Student: The target is a DUF3630 family protein from Idiomarina, with this sequence: MEDNVITLKSTPPEADHELWVNELCERIGATIREKEWAADQFCWRLSINQRHWLLFYSEICDAVWLQALEEPEATVKALLVEHGYV

The starting antibody Fv is: VH: QVQLVESGGGVVRPGRSLRLSCAASGFTIRDYSMNWVRQAPGKGLEWVAYIMAFPNMSYYRDSVKGRFTISRDDSKNTLYLQMNSLRTEDTAVYYCARLSTVRLADGSYYGPMAVWGLGTTVTVSS VL: DIVMTQSPLSLSVTPGEPASISCRSSQSLLRRDGKNRLDWYLQKPGHSPQLLIYLASNRFSGVPDRFSGSGSGTEYTLKISRVEAEDVGVYYCMQGYKLPLTFGQGTKLEIK

In silico complex, binder last:
Amino acid sequence: MEDNVITLKSTPPEADHELWVNELCERIGATIREKEWAADQFCWRLSINQRHWLLFYSEICDAVWLQALEEPEATVKALLVEHGYV
Amino acid sequence: QVQLVESGGGVVRPGRSLRLSCAASGFTIRDYSMNWVRQAPGKGLEWVAYIMAFPNMSYYRDSVKGRFTISRDDSKNTLYLQMNSLRTEDTAVYYCARLSTVRLADGSYYGPMAVWGLGTTVTVSS
Amino acid sequence: DIVMTQSPLSLSVTPGEPASISCRSSQSLLRRDGKNRLDWYLQKPGHSPQLLIYLASNRFSGVPDRFSGSGSGTEYTLKISRVEAEDVGVYYCMQGYKLPLTFGQGTKLEIK
């Protein structure tokens, strides 16, 4: 609940979620390490300042969220606020 | 092999509560998004609730929001539907359903509801 | 909510003859990946639903090739090339485009 999960207010446009994800990653300093697709959602494993994060997108729920796999850093949240994602 | 078995249905008066269980075997319930789907007597199928594999976020049809709670207990490999403040219009056979993962020709994936339980009957009447 | 409308609601077919069921959605189910989020189910009498077709035209594992699906956008069709006695039941289309997931009213198929 005060978990390492940050739900974003904006979601990819119907046009191209890969382009949208690349822009998000540039803005928060994330490098995409892996892409995985599960039955109902897309998942990207990210590296941000040498810490591991997961980015999720659900088409049917129209939802995007980030999950920190390690101790959360306030800098990622600050960049998300700066660029209007939260 | 892969199987879902619902239980916990019964006959109750309006305003009461029931908890449905959906026991999974042949797979680990934690790894899959799950649904509850119901069917009123003589009627069609109606989606009720959805719980994601990751994160454990839940979604509901409007008519059950605030009354029903979908959850799972990974240690018991079981999905639940807690139904509070039951109404006569909640009378139905309730199915749990699991998404399957199918790999498509272009290398992408899709998750249709391919595994269904046997159903458990809930009757809400005076 | 996306409304799914099936026709006909009831069908009586002579064994060995074809059957066709239509499904219309109140909005497009096509996403930018070119895939239509429309699935078909059969519920045989006394049984749970079983998946037949996913993404409009893909047969699920174990489904006989006499079943085929087609369509795009807002209009979809399930065809059975030669109806057999075991095909009796109620057929449902379902949209998997967005929550709440919604089903058509069902089409009851009977043998003459």
């Amino acid at each position: 609940m005060e978990d390492n999960v940050i739900t974003l207010k904006s979601t990819p446009p119907e046009a191209d979620h890969e382009l949208w994800v690349n822009e998000l990653c540039e803005r928060i300093g994330a490098t995409i390490r892996e892409k995985e697709w599960a039955a109902d959602q897309f998942c990207w494993r990210l590296s941000i300042n040498q810490r591991h994060w997961l980015l999720f997108y659900s088409e049917i729920c129209d939802a995007v969220w980030l999950q920190a796999l390690e101790e959360p850093e306030a800098t990622v949240k600050a960049l998300l606020v700066e660029h209007g994602y939260v | 092999q892969v199987q879902l078995v619902e239980s916990g249905g019964g006959v109750v008066r309006p305003g009461r509560s029931l908890r449905l269980s959906c026991a999974a075997s042949g797979f680990t319930i934690r790894d899959y998004s799950m649904n509850w789907v119901r069917q009123a007597p003589g009627k069609g199928l109606e989606w009720v609730a959805y719980i994601m594999a990751f994160p454990n976020m839940s979604y509901y049809r409007d008519s059950v929001k605030g009354r029903f709670t979908i959850s799972r207990d990974d240690s018991k490999n079981t999905l639940y539907l807690q139904m509070n403040s039951l109404r006569t219009e909640d009378t139905a056979v309730y199915y749990c359903a699991r998404l399957s993962t199918v790999r498509l020709a272009d290398g992408s994936y899709y998750g249709p509801m391919a595994v269904w339980g046997l159903g458990t009957t809930v009757t809400v009447s005076s | 909510d996306i409304v799914m409308t099936q026709s006909p609601l009831s069908l009586s077919v002579t064994p060995g003859e074809p059957a066709s069921i239509s499904c219309r959605s109140s909005q497009s189910l096509l996403r930018r990946d070119g895939k239509n989020r429309l699935d078909w189910y059969l519920q045989k009498p006394g049984h749970s639903p079983q998946l037949l077709i996913y993404l409009a035209s893909n047969r699920f594992s174990g489904v006989p090739d006499r079943f085929s699906g087609s369509g795009s956008g807002t209009e979809y069709t399930l065809k059975i090339s030669r109806v057999e006695a075991e095909d009796v039941g109620v057929y449902y289309c379902m949209q998997g485009y967005k929550l709440p997931l919604t089903f058509g009213q069902g089409t009851k198929l009977e043998i003459k």

Tutor: All structures and effects on binding discussed here come from computed models of the complex, not from measurements.

Student: Numbering sequentially along each chain, the first variant is L:R32→S in CDR-L1. The arginine lies against target E14 and A15 and hydrogen-bonds to the A15 backbone. What happens?

Tutor: Predicted binding is unchanged, so the starting design remains our reference. Serine still touches A15 and bonds to the E14 backbone, which may compensate for losses such as the salt bridge from L:R31 to E14.

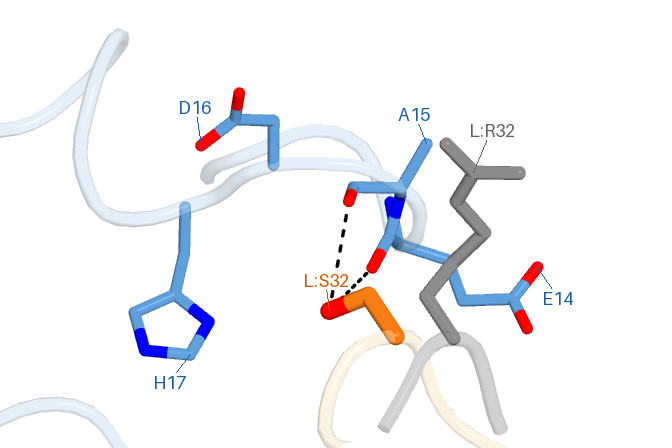
L:R32→S beside target E14, A15, D16 and H17, with the old side chain gray, the new one orange and target residues blue. Dashes in these pictures mark polar contacts in a single prediction; a bond that most other predictions lack is treated as absent in the text.

Student: In CDR-L3, L:L99 rests on target I60 and C61 and shares a backbone hydrogen bond with I60. What does L:L99→M do?

Tutor: It is computed to be neutral. Methionine keeps the same contacts, probably because it is similarly hydrophobic and the hydrogen bond needs only main-chain atoms.

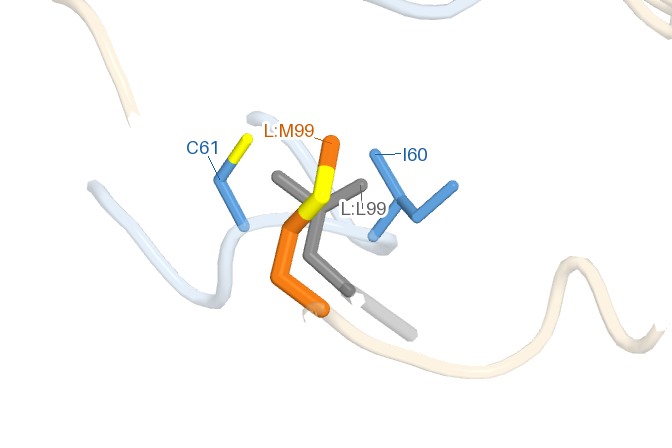
L:L99→M with target I60 and C61.

Student: What about H:S100→T, at a CDR-H3 position with no consistent target contact?

Tutor: The prediction stays about level. Threonine doesn't engage the target either, so its extra methyl group presumably has little to contribute.

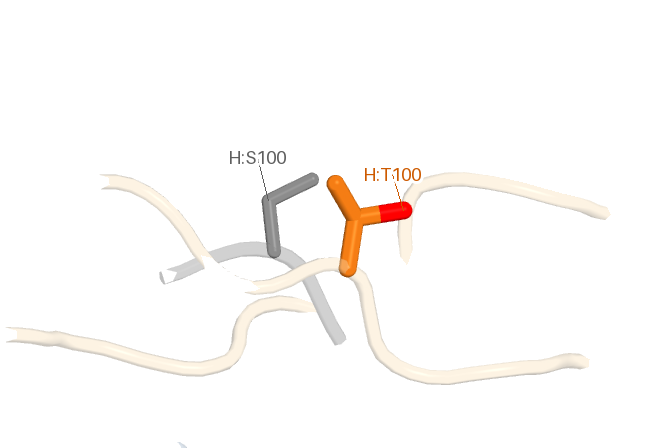
H:S100→T, with no target residue near enough to show.

Student: H:Y50 in CDR-H2 hydrogen-bonds to target D40 and leans on I60 and C61. How does H:Y50→R fare?

Tutor: Predicted binding is essentially the same, and tyrosine stays. Arginine forms a salt bridge with D40 but gives up I60 and C61, while other contacts rearrange. The charge pairing may roughly repay the lost packing.

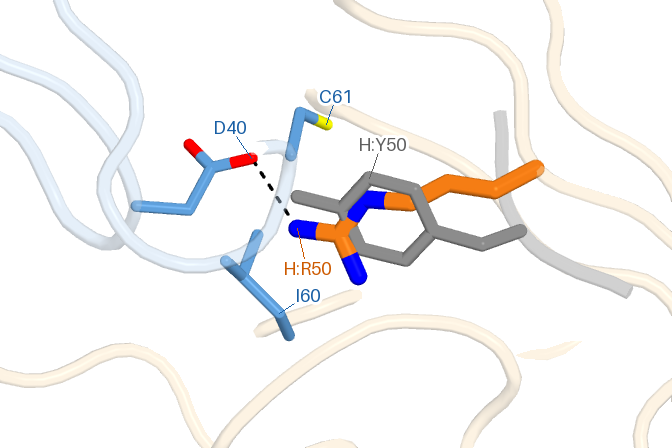
H:Y50→R with target D40, I60 and C61.

Student: H:G111 in CDR-H3 only grazes target A39. What comes of H:G111→A?

Tutor: It is predicted to stabilize the complex greatly, and this variant becomes the reference. Alanine sits against target D40, and H:T101 gains hydrogen bonds to target W37 and the A39 backbone. The methyl group probably fills a small gap, and because alanine is less flexible than glycine, it may also steady the loop.

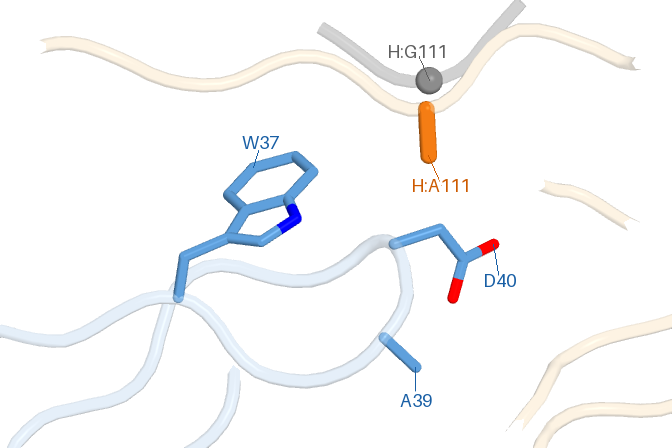
H:G111→A with target W37, A39 and D40.

Student: L:R37 in CDR-L1 forms a salt bridge with target E59. What is the effect of L:R37→S?

Tutor: Predicted binding is sharply reduced, so arginine is kept. The variant can't be placed reliably on the target, leaving no new contacts to interpret. Serine is short and uncharged, so losing the salt bridge is the likely cause.

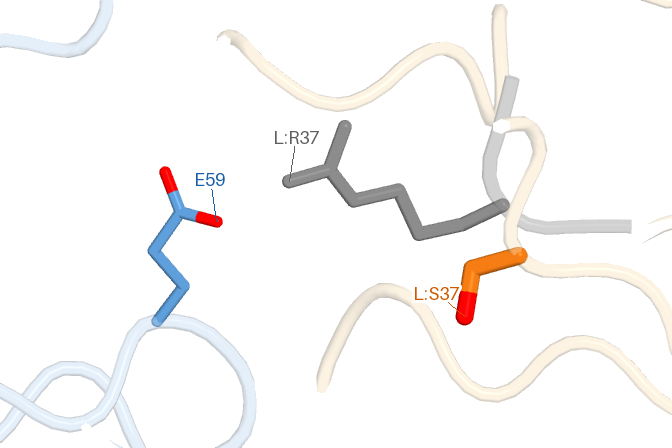
L:R37→S with target E59.

Student: H:Y109 in CDR-H3 lies against target W37. How about H:Y109→K?

Tutor: There is no appreciable change in predicted binding. Lysine also rests on W37, and its hydrocarbon stretch can plausibly stand in for the ring.

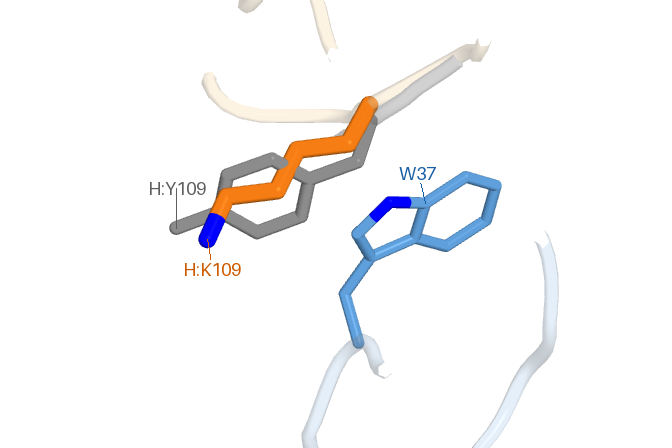
H:Y109→K with target W37.

Student: H:P55 in CDR-H2 touches target V5 and W65 in the reference. What does H:P55→T do?

Tutor: The mutation is computed to be neutral. Threonine keeps W65 but not V5, and neighboring H:F54 loses its backbone hydrogen bond to target Q41 and its contact with target F56. The contacts don't explain why those losses cost so little.

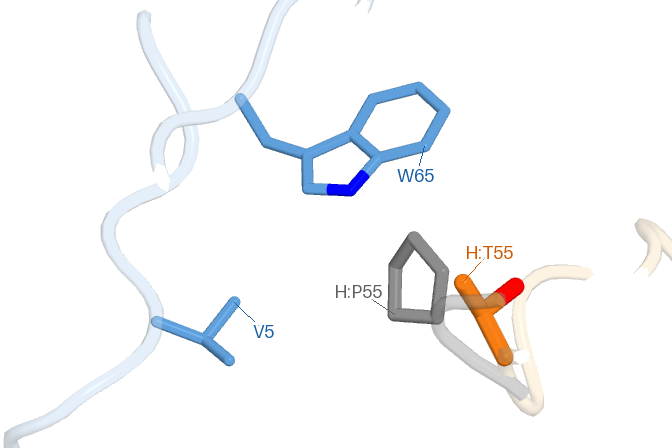
H:P55→T with target V5 and W65.

Student: L:R31 in CDR-L1 makes salt bridges with target E14 and E59. It also lies along E59 and bonds to its backbone. What happens with L:R31→Y?

Tutor: That is predicted to destabilize the complex, and the reference stands. Tyrosine still touches E59, but the salt bridges and hydrogen bond disappear, and H:Y50 loses contact with target I60. This acidic patch seems to prefer a positive charge to an aromatic ring.

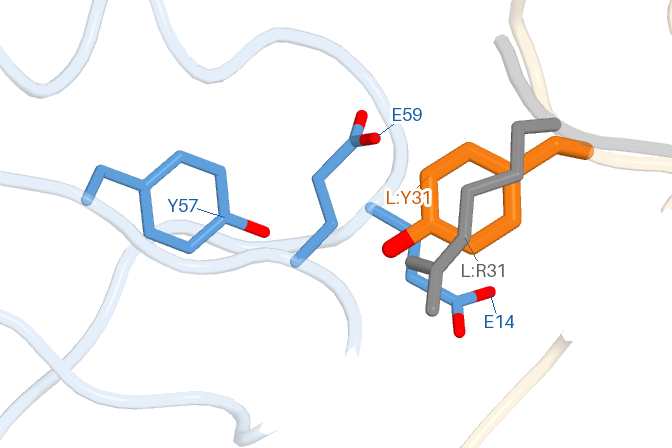
L:R31→Y with target E14, Y57 and E59.

Student: The next variant combines H:P55→Y, H:A111→Y and L:R31→Y. On the target, the proline touches V5 and W65, the alanine D40, and the arginine E14 and E59. What is the result?

Tutor: Together they are computed to be strongly unfavorable, and the set is dropped. No dependable binding arrangement emerges. L:R31→Y is unfavorable alone, and tyrosine may be too bulky at H:111, but this variant can't apportion the blame.

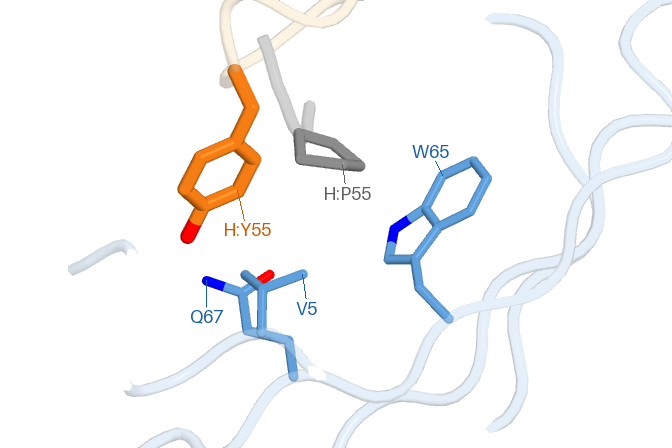
H:P55→Y with target V5, W65 and Q67, the variant superimposed on the reference's pose.

Student: And H:A111→R alone, replacing the alanine that sits against target D40?

Tutor: Predicted binding is reduced, so alanine stays. Arginine does form a salt bridge with D40, but the antibody shifts on the target. Despite new contacts with target A39 and W65, both H:S33 and H:Y50 lose their hydrogen bonds to D40. The long side chain probably fits only by disturbing that network, even though its charge is complementary.

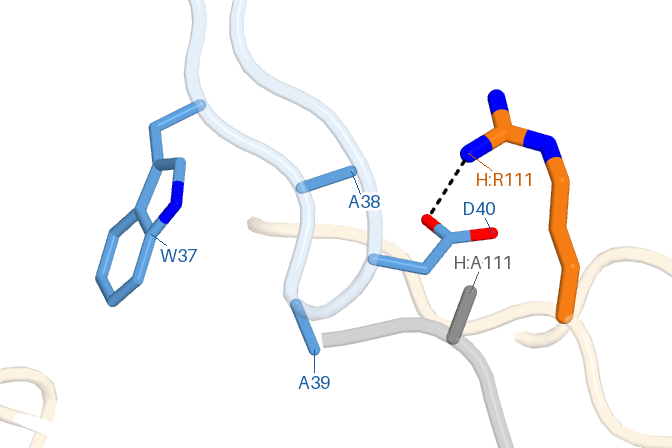
H:A111→R with target W37, A38, A39 and D40.

Student: Now take H:S33→Y in CDR-H1 with H:L99→H and H:Y110→K in CDR-H3. The serine hydrogen-bonds to target D40, the leucine presses against it, and H:Y110 just brushes target W37. How do they fare?

Tutor: They are predicted to destabilize the complex severely, and none is kept. H:Y33 bonds to target Q41 instead, while the histidine and lysine find no lasting contact. H:Y50 loses its bond to D40, and H:T101 its bonds to target W37 and A39. Disruption around D40 is a plausible cause, though no single mutation is isolated.

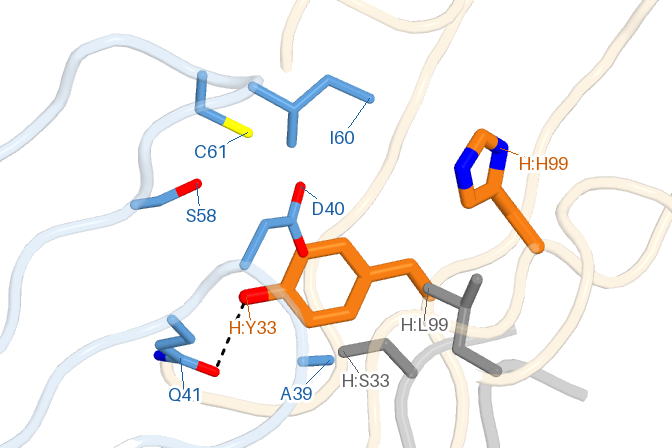
H:S33→Y and H:L99→H with target A39, D40, Q41, S58, I60 and C61.

Student: What about H:P55→Y alone, where proline touches target V5 and W65?

Tutor: Predicted binding is improved, making this the new reference. Tyrosine lies against target E2, F56 and W65 and hydrogen-bonds to W65 and Q67, while H:M57 also reaches W65. Broader coverage of this aromatic surface probably outweighs the contacts H:F54 loses. The earlier triple-tyrosine variant therefore contained a mutation that is favorable by itself.

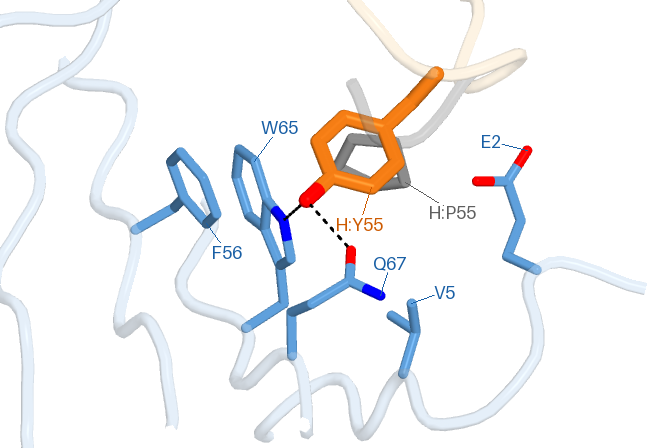
H:P55→Y with target E2, V5, F56, W65 and Q67.

Student: Next come H:M52→A and H:Y55→V in CDR-H2, with L:R32→S. The methionine touches target Q41, C61 and W65, and the tyrosine has the contacts you just described. The arginine now touches target A15 and forms a salt bridge with D16. What happens?

Tutor: The combination is computed to be favorable, and all three enter the reference. H:A52 keeps W65, H:V55 nestles against target V5, F56 and W65, and L:S32 touches A15 and makes a backbone hydrogen bond to target E14. H:F54 regains target F56, H:N56 bonds to target E2, and H:Y59 reaches W65, although L:R31 loses its salt bridge to target E59. Smaller side chains may let CDR-H2 settle more snugly, but the credit belongs to the set.

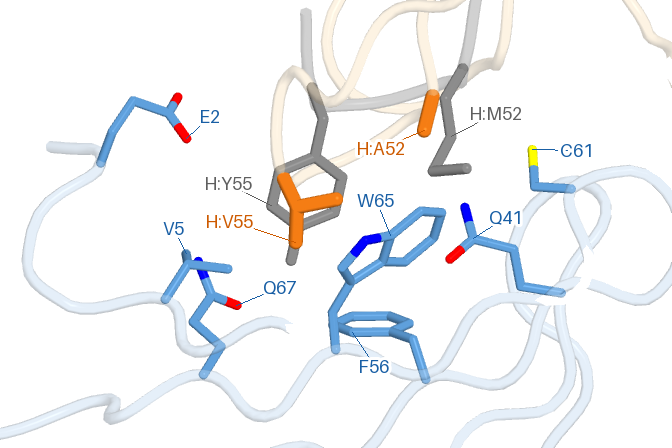
H:Y55→V and H:M52→A with target E2, V5, Q41, F56, C61, W65 and Q67.

Student: Consider H:A53→Q in CDR-H2 with H:L99→N and H:T101→V in CDR-H3. The alanine skims target A39 and Q41, the leucine rests on D40, and the threonine bonds to W37 and the A39 backbone. What is predicted?

Tutor: A large reduction in predicted binding, so the reference holds. Glutamine touches target A38 and A39 while H:F54 loses both, suggesting that it displaces its neighbor. Asparagine hardly reaches D40, and valine touches A39 but lacks threonine's hydrogen-bonding hydroxyl. Any of these could contribute.

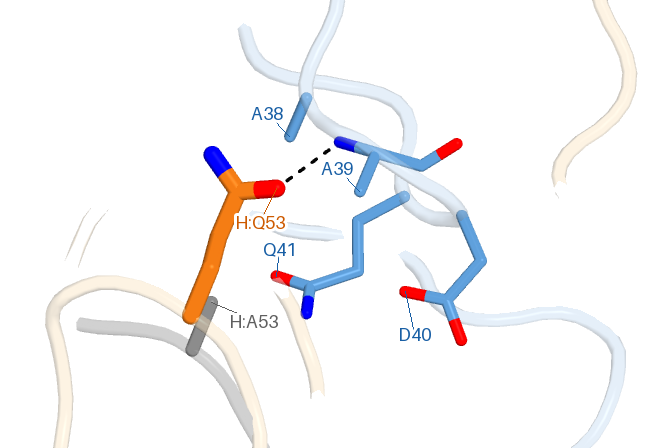
H:A53→Q with target A38, A39, D40 and Q41.

Student: H:M57 in CDR-H2 leans on target W65. What does H:M57→K do?

Tutor: It leaves predicted binding unchanged, and methionine stays. Lysine keeps the W65 contact and adds a hydrogen bond to target T7. That bond may only offset the cost of drawing a charged group away from water.

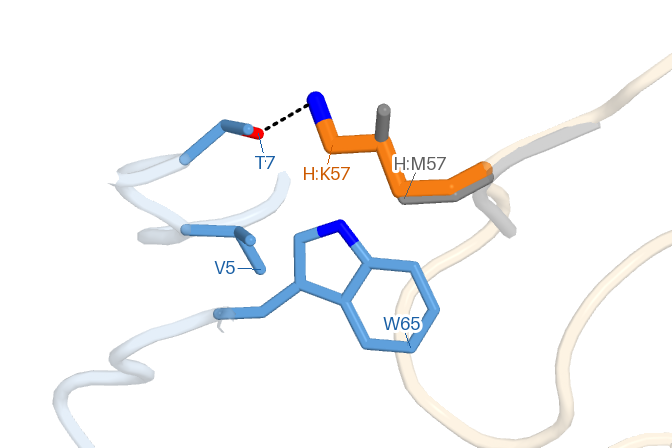
H:M57→K with target V5, T7 and W65.

Student: What about H:Y32→V in CDR-H1, H:Y110→I in CDR-H3 and L:G96→L in CDR-L3? The old residues make only glancing contact with target A39, W37 and I60, respectively.

Tutor: The set is computed to be neutral and isn't carried forward. Leucine now rests against I60, while valine and isoleucine remain marginal. These positions may be tolerant, although opposing effects could also cancel.

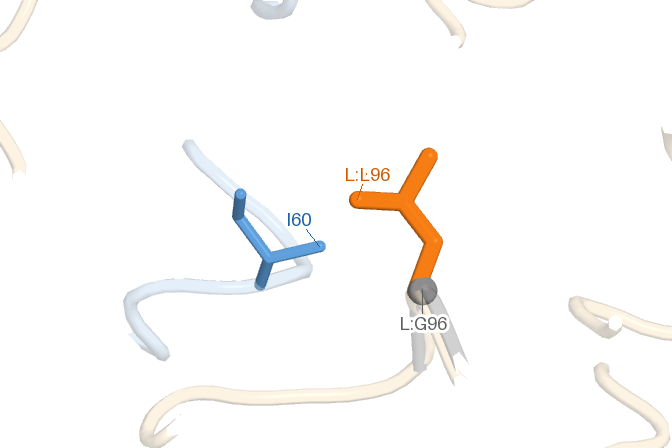
L:G96→L with target I60.

Student: Which design ranks highest overall?

Tutor: The one carrying H:M52→A, H:P55→V, H:G111→A and L:R32→S, whose predicted binding is greatly improved over the start. Its sequence is: VH: QVQLVESGGGVVRPGRSLRLSCAASGFTIRDYSMNWVRQAPGKGLEWVAYIAAFVNMSYYRDSVKGRFTISRDDSKNTLYLQMNSLRTEDTAVYYCARLSTVRLADGSYYAPMAVWGLGTTVTVSS VL: DIVMTQSPLSLSVTPGEPASISCRSSQSLLRSDGKNRLDWYLQKPGHSPQLLIYLASNRFSGVPDRFSGSGSGTEYTLKISRVEAEDVGVYYCMQGYKLPLTFGQGTKLEIK

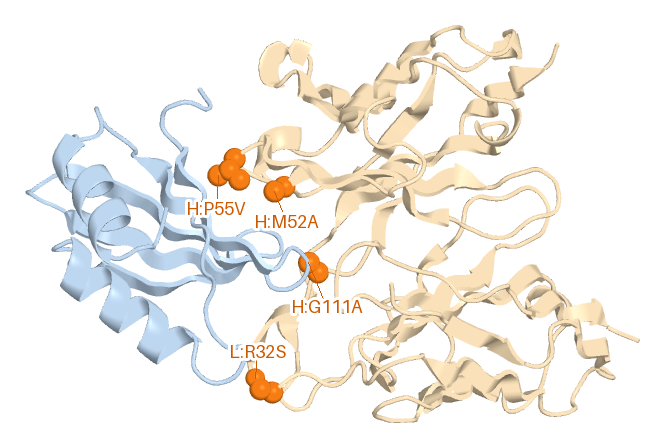
The whole final complex, with the target pale blue, the antibody pale orange and side chains that differ from the start as orange spheres.

Student: So what does this target want from a binder?

Tutor: Around target W37, A39 and D40, the predictions favor a close fit with well-placed hydrogen bonds. H:S33 and H:Y50 offer hydroxyls to D40, H:T101 bonds to W37 and the A39 backbone, and H:L99 and H:A111 supply nonpolar packing. At H:111, alanine is preferred to both glycine and arginine.

On the strand surface formed by target V5, F56 and W65, they favor hydrophobic contact from CDR-H2. Tyrosine at H:55 improves on proline, and the top design has compact H:V55 and H:A52 alongside aromatic H:F54 and H:Y59.

At target E14 and E59, they favor positive charge, supplied by L:R31 and L:R37. Beside that patch, leucine or methionine at L:99 covers target I60 and C61 while its backbone bonds to I60.

The predictions argue against removing those arginines, putting bulk at H:111, or replacing several partners of the target's W37 to D40 stretch at once. They also suggest weighing any new salt bridge or hydrogen bond against the contacts it displaces.